The target, a cysteine hydrolase: MIAVLVIDMQNAYFEDPALKARQEEVVAACNSLTSAAREAGAYVLLVGTVHERDKSTWSLNMLDDDQGFIFRGSGQAEFVAGLLTADLPRLFKTRDSAFFGTDLAMRLRNWEVDTVILAGISAHNCIAQTAADAFAHNIRVIYAAEATGTENAEAAESVLRVFTREYRQAVLPLEEILRFLEAGPPAWS

The starting design, a 63-residue minibinder: GKLTRRQYMRLYLFYLLAYQQLKNDTGSDGPYSREEVKQAMKRYAKNFTDDQIDEFLDIIEAQ

Here is the predicted structure of the unmutated complex.
């Protein structure tokens, strides 16, 4: 089975000007991907980050800076405007990898998922760390190129070069992904 | 048609992975021969027969 993971498409992250400049493009690409994936019978999971105000979930940088963000119930934690979210399952995390401290591995196992398509932000961080953990679980990774965003293009290019070479993960154009999700033998029923 | 929709979708995925791998291995965007593509696909398509892979490739090449 295939699952699409839409990672961290939340207001907090799009406060960054580089991500904000691409917000409409990335949202539209994510919506095209999730719509096609659902029509193809693939799983779709919305992954978001949420922290508790009591600091119990804060990572070391947040504790050191005494500055948290993306708190439960805040506008920062909400998915960005225009993202398709209706009737899609959600998973919330407190670390960069969607696997770390979550039930993601259990869900993917029970869904018999052997391949994930990663979308959302940021390609150099949450997406990359999720992809590294997916590899450690023997799950294939595809990056939907236009459905990913980053505020650090150089870092994203570097990490993806390593992962495509060493893990045999693939960065594919969204058009190609949509084609394989939507295309089939002429006599489909 | 002997391929189900699900089988076709998985073979198409493996076809895209095979192309990415061939590009990485050769440093070239192709064109690749049918046999090069088929051999690359077999690394991913372990639960598929040669006939199923050939049926998929016949469909793709007819386009």
């Amino acid at each position: 089975m295939i699952a699409v993971l839409v990672i961290d498409m939340q207001n907090a992250y799009f406060e960054d000007p580089a991500l904000k400049a691409r917000q409409e493009e990335v949202v539209a690409a994510c919506n095209s991907l999730t719509s096609a994936a659902r029509e193809a019978g693939a799983y779709v999971l919305l992954v978001g980050t949420v922290h508790e105000r009591d600091k119990s979930t804060w990572s070391l940088n947040m504790l050191d800076d005494d500055q948290g963000f993306i708190f439960r119930g805040s506008g920062q934690a909400e998915f960005v405007a225009g993202l398709l979210t209706a009737d899609l399952p959600r998973l919330f995390k407190t670390r960069d990898s969607a696997f770390f401290g979550t039930d993601l591995a259990m869900r993917l196992r029970n869904w018999e998922v052997d391949t994930v398509i990663l979308a959302g932000i940021s390609a150099h961080n949450c997406i990359a760390q999720t992809a590294a953990d997916a590899f450690a679980h023997n799950i294939r990774v595809i990056y939907a190129a236009e459905a990913t965003g980053t505020e650090n293009a150089e870092a994203a290019e570097s990490v993806l070069r390593v992962f495509t070479r060493e893990y045999r993960q693939a960065v594919l154009p969204l058009e190609e992904i949509l084609r394989f999700l939507e295309a089939g033998p002429p006599a489909w029923s | 048609g002997k391929l189900t929709r699900r089988q076709y979708m998985r073979l198409y995925l493996f076809y895209l992975l095979a192309y990415q791998q061939l590009k990485n291995d050769t440093g070239s965007d192709g064109p690749y021969s049918r046999e090069e593509v088929k051999q690359a696909m077999k690394r991913y398509a372990k639960n598929f027969t040669d006939d199923q892979i050939d049926e998929f490739l016949d469909i793709i090449e007819a386009q």

The site combines a hydrophobic patch, formed by target Ile142, Leu172 and Phe180, with the loop from Ala183 to Pro186 and charged residues nearby. The binder's first helix lays Met9, Tyr12, Leu13 and Leu16 against target Phe180. Binder Arg10 forms a salt bridge with target Asp114, while Tyr44, on the binder's second helix, meets target Arg140.

All structures and binding outcomes here are predictions, with no measurements behind them. Each candidate carries one or more swaps in the current lead, the best binder so far, which is initially the starting design.

## Candidate 1: position 16

The swap is leucine 16 to histidine. This first-helix leucine touches target Leu172, Glu176 and Phe180. The variant is predicted to be a weaker binder than the current lead. No reliable bound arrangement emerges, but a polar ring probably suits this largely hydrophobic spot poorly.

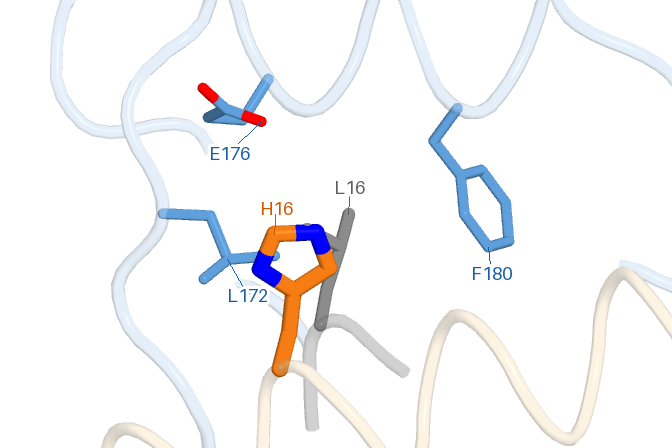
Leucine 16 (gray) to histidine (orange), with target Leu172, Glu176 and Phe180 in blue. Only one of the repeated predictions is pictured each time, with dashes for its possible hydrogen bonds; some don't hold up in repeat predictions, and the text doesn't count them.

## Candidate 2: position 8

Tyrosine 8 to tryptophan enlarges a first-helix ring lying against target Ala183, Gly184 and Pro185. The modeled complex suggests that binding changes little, so the lead stays. Tryptophan covers target Gly184 through Pro186, while binder Arg5 loses target Trp188. Contact seems to shift without a net gain.

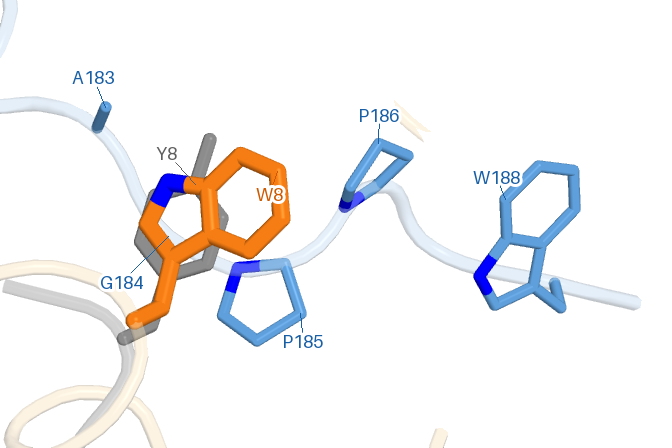
Tyrosine 8 to tryptophan, beside target Ala183 through Pro186 and Trp188.

## Candidate 3: position 13

Leucine 13 to glutamine alters a side chain nestled against target Thr115, Ile142 and Phe180. The predicted interaction loses strength against the current lead. The binder cannot be placed with confidence; a likely cost is burying an amide among nonpolar groups.

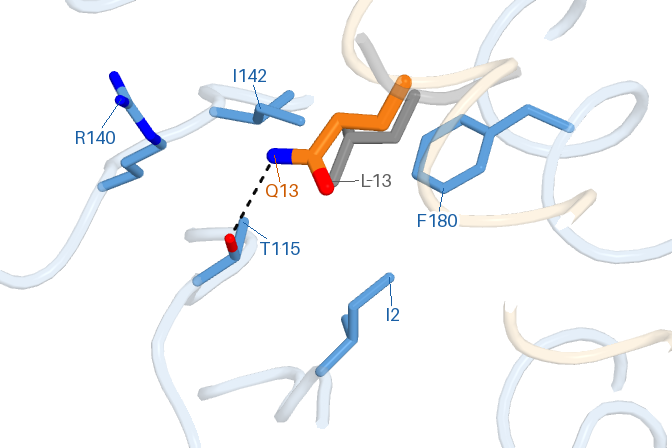
Leucine 13 to glutamine, near target Thr115, Ile142 and Phe180.

## Candidate 4: positions 8 and 12

Tyrosine 8 to asparagine comes with tyrosine 12 to leucine. The first ring rests on the target's Ala183 to Pro185 stretch, the second on its Phe180 and Ala183. This sequence is expected to bind far more loosely than the lead. Its bound geometry is uncertain. Lost aromatic surface is a plausible cause, though this pair cannot apportion the blame.

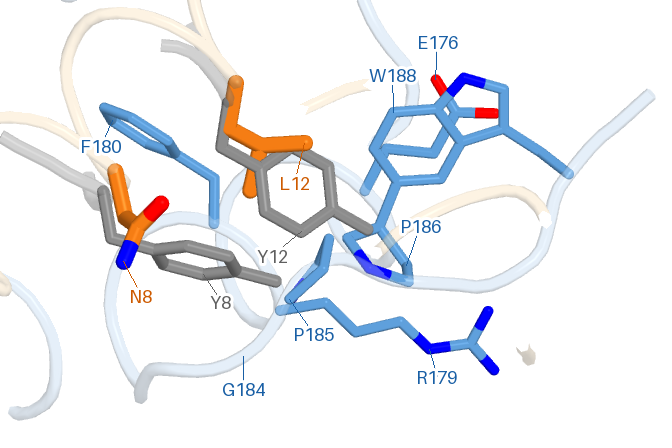
Tyrosine 8 to asparagine and tyrosine 12 to leucine, near target Phe180, Gly184 and Pro185.

## Candidate 5: position 9

Methionine 9 to lysine replaces a side chain that leans on target Phe180. Against the current lead, the variant wins on predicted affinity by a wide margin and becomes the new lead.

Lys9 hydrogen-bonds to the backbone of target Phe180, Leu181 and Ala183. A target helix ends here, and helix ends expose carbonyl oxygens, so the ammonium group probably caps it as methionine cannot. Elsewhere, binder Leu17 gains target Arg140, and binder Gln20 and Gln21 engage target Thr164, although binder Leu13 loses target Ile142.

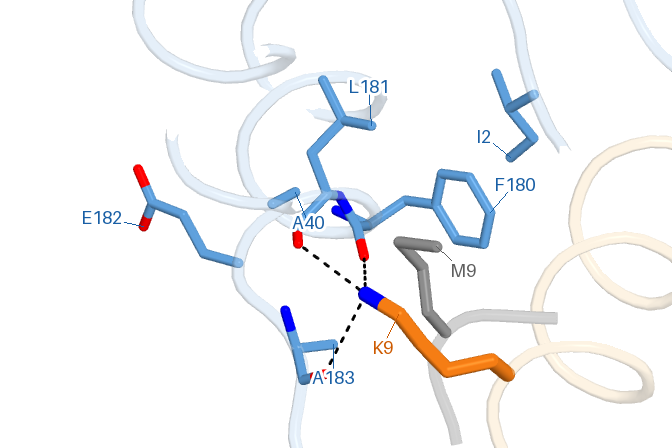
Methionine 9 to lysine, with target Phe180, Leu181, Glu182 and Ala183.

## Candidate 6: position 12

Tyrosine 12 to leucine now appears alone, replacing the ring against target Phe180 and Ala183. The variant is computed to be a much weaker binder than the current lead. Leucine retains only Phe180, and binder Gln21 loses target Thr164 and Arg168. A smaller, branched side chain apparently cannot span the surface the ring covers.

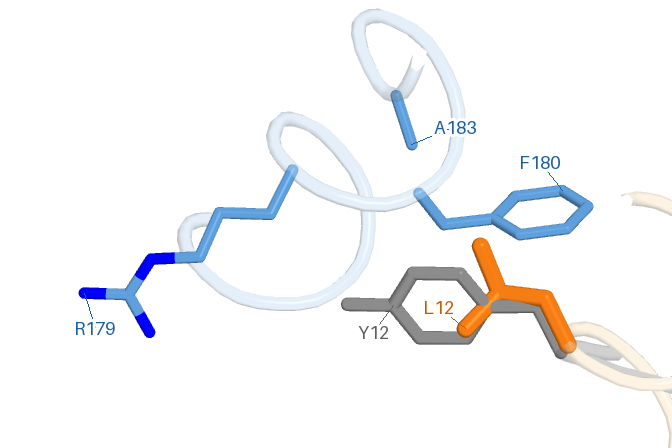
Tyrosine 12 to leucine, beside target Arg179, Phe180 and Ala183.

## Candidate 7: position 14

Phenylalanine 14 to glutamine changes a first-helix residue that only grazes target Arg140. Modeling suggests that the swap greatly loosens binding relative to the lead. Glutamine makes no lasting target contact, and binder Leu17 also loses Arg140. These changes hardly explain so large an effect; the ring may support the binder's own structure.

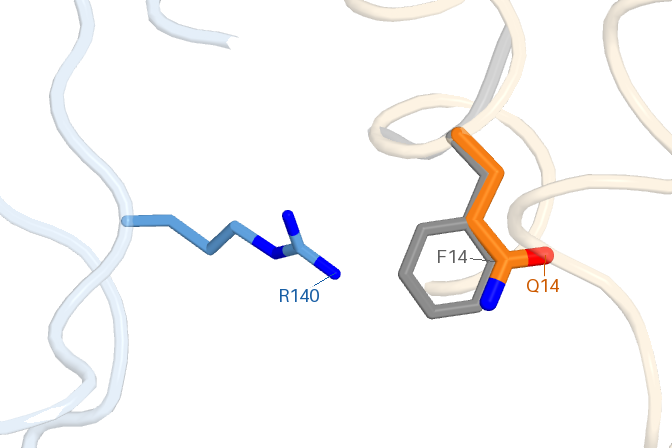
Phenylalanine 14 to glutamine, near target Arg140.

## Candidate 8: positions 24 and 43

Asparagine 24 to histidine is paired with arginine 43 to alanine. The asparagine hydrogen-bonds to the backbone of target Thr164 and touches Arg165; the arginine, on the second helix, sits near the like charge of target Arg168. The modeled interaction loses strength against the lead.

His24 rests on target Thr164 without the hydrogen bond, and Ala43 has no stable partner on the target. Binder Gln21 also loses its bond to Thr164. These losses may outweigh any relief of repulsion, but the swaps cannot be judged separately.

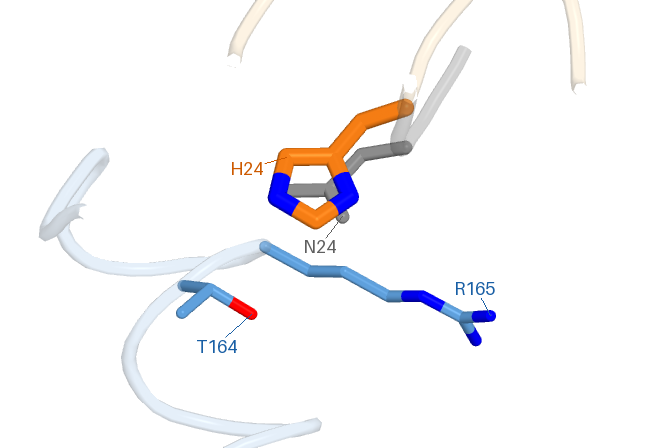
Asparagine 24 to histidine, with target Thr164 and Arg165.

## Candidate 9: position 17

Leucine 17 to tyrosine enlarges a first-helix side chain touching target Arg140. This sequence is predicted to bind more loosely than the lead. Yet tyrosine reaches target Arg140, Val141, Ile142, Gln169 and Ala170, and hydrogen-bonds to the Val141 backbone. The contacts do not explain the result: touching more need not mean fitting better.

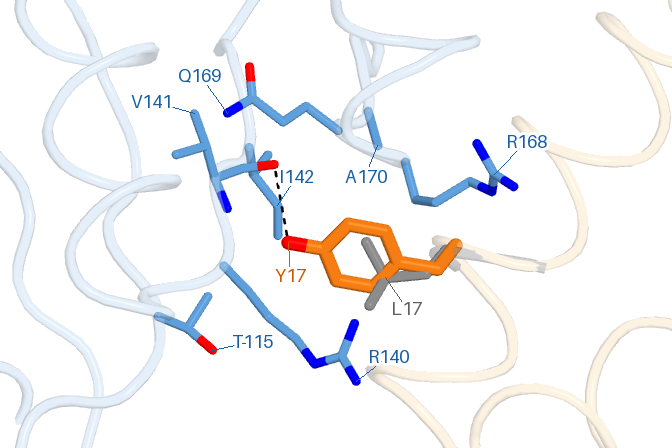
Leucine 17 to tyrosine, among target Arg140, Val141, Ile142, Gln169 and Ala170.

## Candidate 10: positions 10 and 17

Arginine 10 to lysine accompanies leucine 17 to aspartate. The arginine pairs with target Asp114, and the leucine contacts target Arg140. Against the current lead, the variant loses heavily on predicted affinity. No dependable pose is available. Burying aspartate or shortening the salt-bridge partner could each be costly.

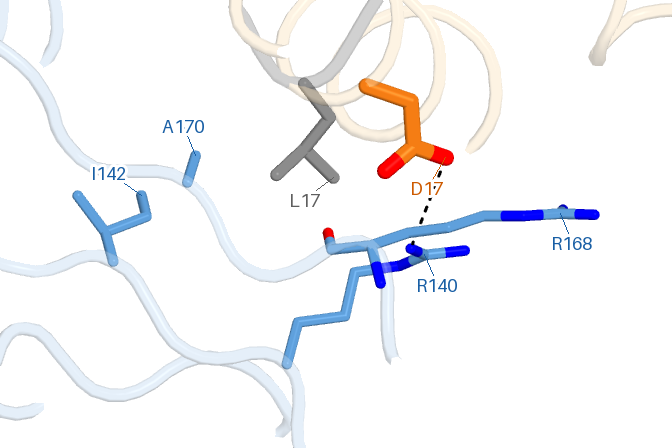
Leucine 17 to aspartate, near target Arg140, Ile142, Arg168 and Ala170.

## Candidate 11: position 8

Tyrosine 8 to phenylalanine removes the hydroxyl from a ring now touching target Gly184 and Pro185. The variant is about equal to the lead in predicted binding and is not carried forward. Phenylalanine keeps those contacts and adds target Ala183, suggesting that the hydroxyl is dispensable.

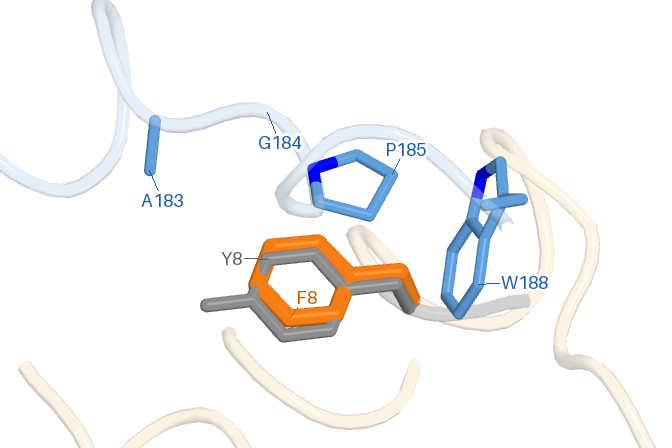
Tyrosine 8 to phenylalanine, beside target Ala183, Gly184 and Pro185.

## Candidate 12: positions 3 and 44

Leucine 3 to threonine joins tyrosine 44 to glutamine. The leucine, in a binder loop, brushes target Trp188, while the tyrosine lies against target Arg140. The modeled complex suggests looser binding than the lead's. Thr3 has no persistent target contact, Gln44 only skims target Arg140 and Arg168, and binder Leu17 loses Arg140. Thinner packing around that arginine may be responsible, though neither swap is tested alone.

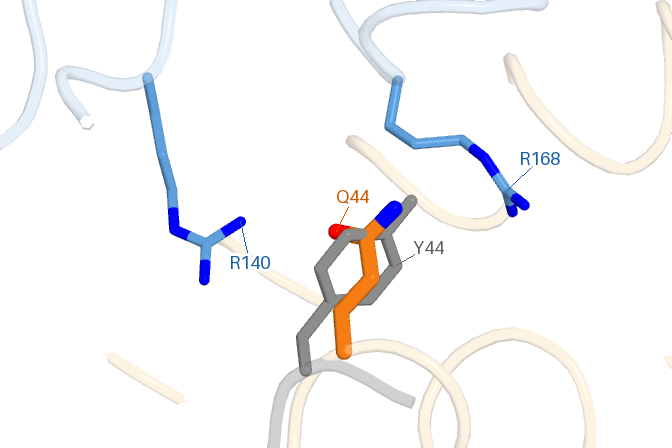
Tyrosine 44 to glutamine, with target Arg140 and Arg168.

## Candidate 13: position 8

Tyrosine 8 to methionine puts a flexible chain in place of the ring on target Gly184 and Pro185. The computed interaction loses strength against the lead. Methionine touches target Pro185 and Trp188, and binder Lys9 loses its hydrogen bonds to target Leu181 and Ala183. Since tryptophan and phenylalanine are tolerated, a ring here may help keep the neighboring contacts aligned.

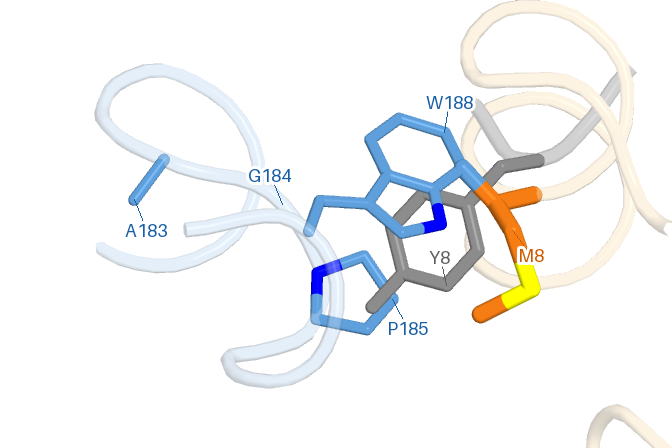
Tyrosine 8 to methionine, near target Gly184, Pro185 and Trp188.

## Candidate 14: position 20

Glutamine 20 to phenylalanine replaces a first-helix residue that touches target Thr164 and Ala170 and hydrogen-bonds to the Val171 backbone. This sequence is predicted to bind more tightly and becomes the current lead.

The ring covers target Thr164, Ala170, Val171 and Leu172, and binder Leu17 shifts from target Arg140 to Ile142. Hydrophobic burial probably more than repays the hydrogen bonds lost here and at binder Gln21.

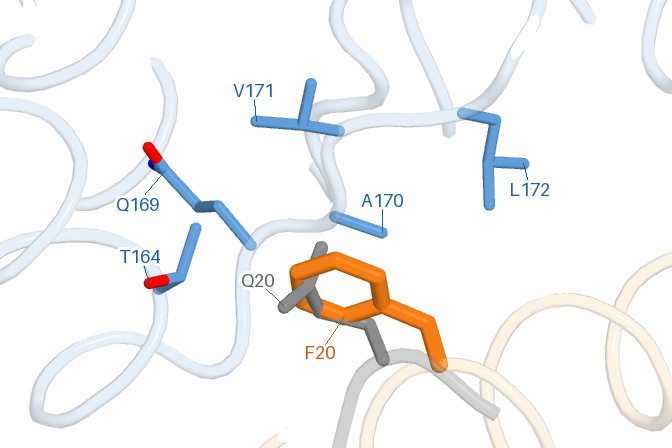
Glutamine 20 to phenylalanine, with target Thr164, Ala170, Val171 and Leu172.

## Candidate 15: positions 5 and 24

Arginine 5 to tyrosine and asparagine 24 to valine alter opposite ends of the first helix. The arginine rests on target Pro185; the asparagine now lightly touches target Thr164 and Arg165. Against the current lead, the variant wins on predicted affinity, and both swaps are kept.

Tyr5 lies over target Gly184 and Pro185 and hydrogen-bonds to the Ala183 backbone. Val24 settles against target Arg165, and binder Lys9 adds packing with target Phe180. Either swap, or both, could supply the gain.

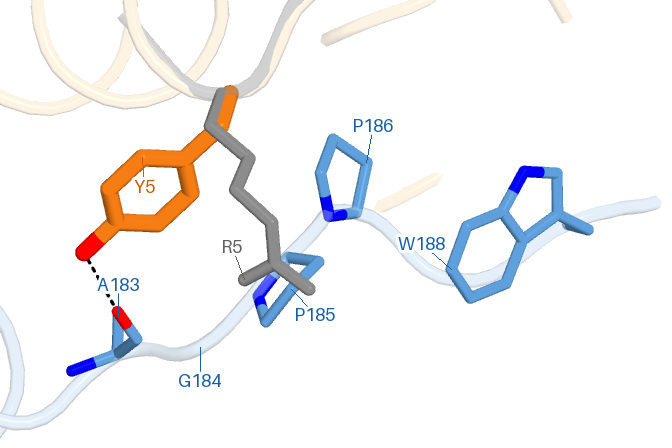
Arginine 5 to tyrosine, beside target Ala183, Gly184 and Pro185.

## Candidate 16: position 12

Tyrosine 12 to phenylalanine takes the hydroxyl off the ring contacting target Phe180 and Ala183. The variant is essentially no different in predicted binding, so the lead stays. Phenylalanine keeps those partners and adds target Arg179. Set beside the leucine result, this suggests that the ring is what matters.

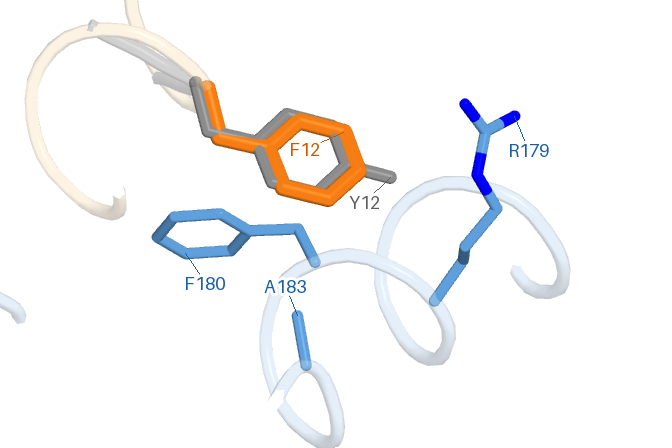
Tyrosine 12 to phenylalanine, with target Arg179, Phe180 and Ala183.

## What the target wants

The best design in the series: GKLTYRQYKRLYLFYLLAYFQLKVDTGSDGPYSREEVKQAMKRYAKNFTDDQIDEFLDIIEAQ

It carries methionine 9 to lysine, glutamine 20 to phenylalanine, arginine 5 to tyrosine and asparagine 24 to valine. Its predicted binding is far better than the start's, and its interface is modeled with confidence.

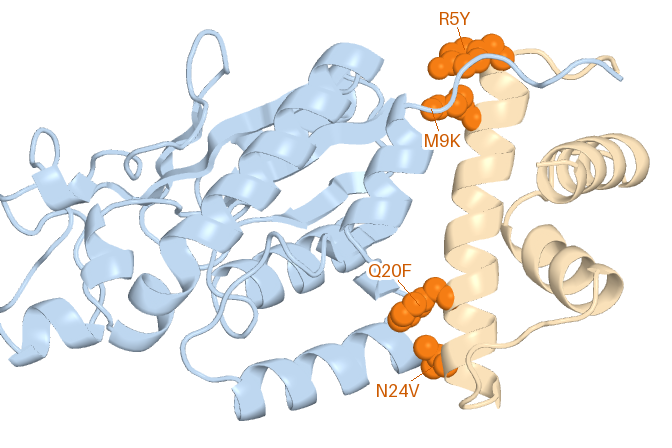
The final complex, with the target pale blue, the binder pale orange and side chains that differ from the start as orange spheres.

The predictions favor a binder helix that joins backbone hydrogen bonding to hydrophobic packing. The clearest preferences are lysine at 9, facing the end of the target helix, and phenylalanine at 20, over the target's Ala170 to Leu172 strand. They also favor aromatic rings at binder positions 8, 12 and 14, and leucines at 13, 16 and 17. Support for binder Tyr5, Arg10, Val24 and Tyr44 is less direct, since each is changed only in a pair.

The predictions argue against polar side chains at 13, 14 or 16, nonaromatic ones at 8 or 12, and tyrosine, or possibly aspartate, at 17.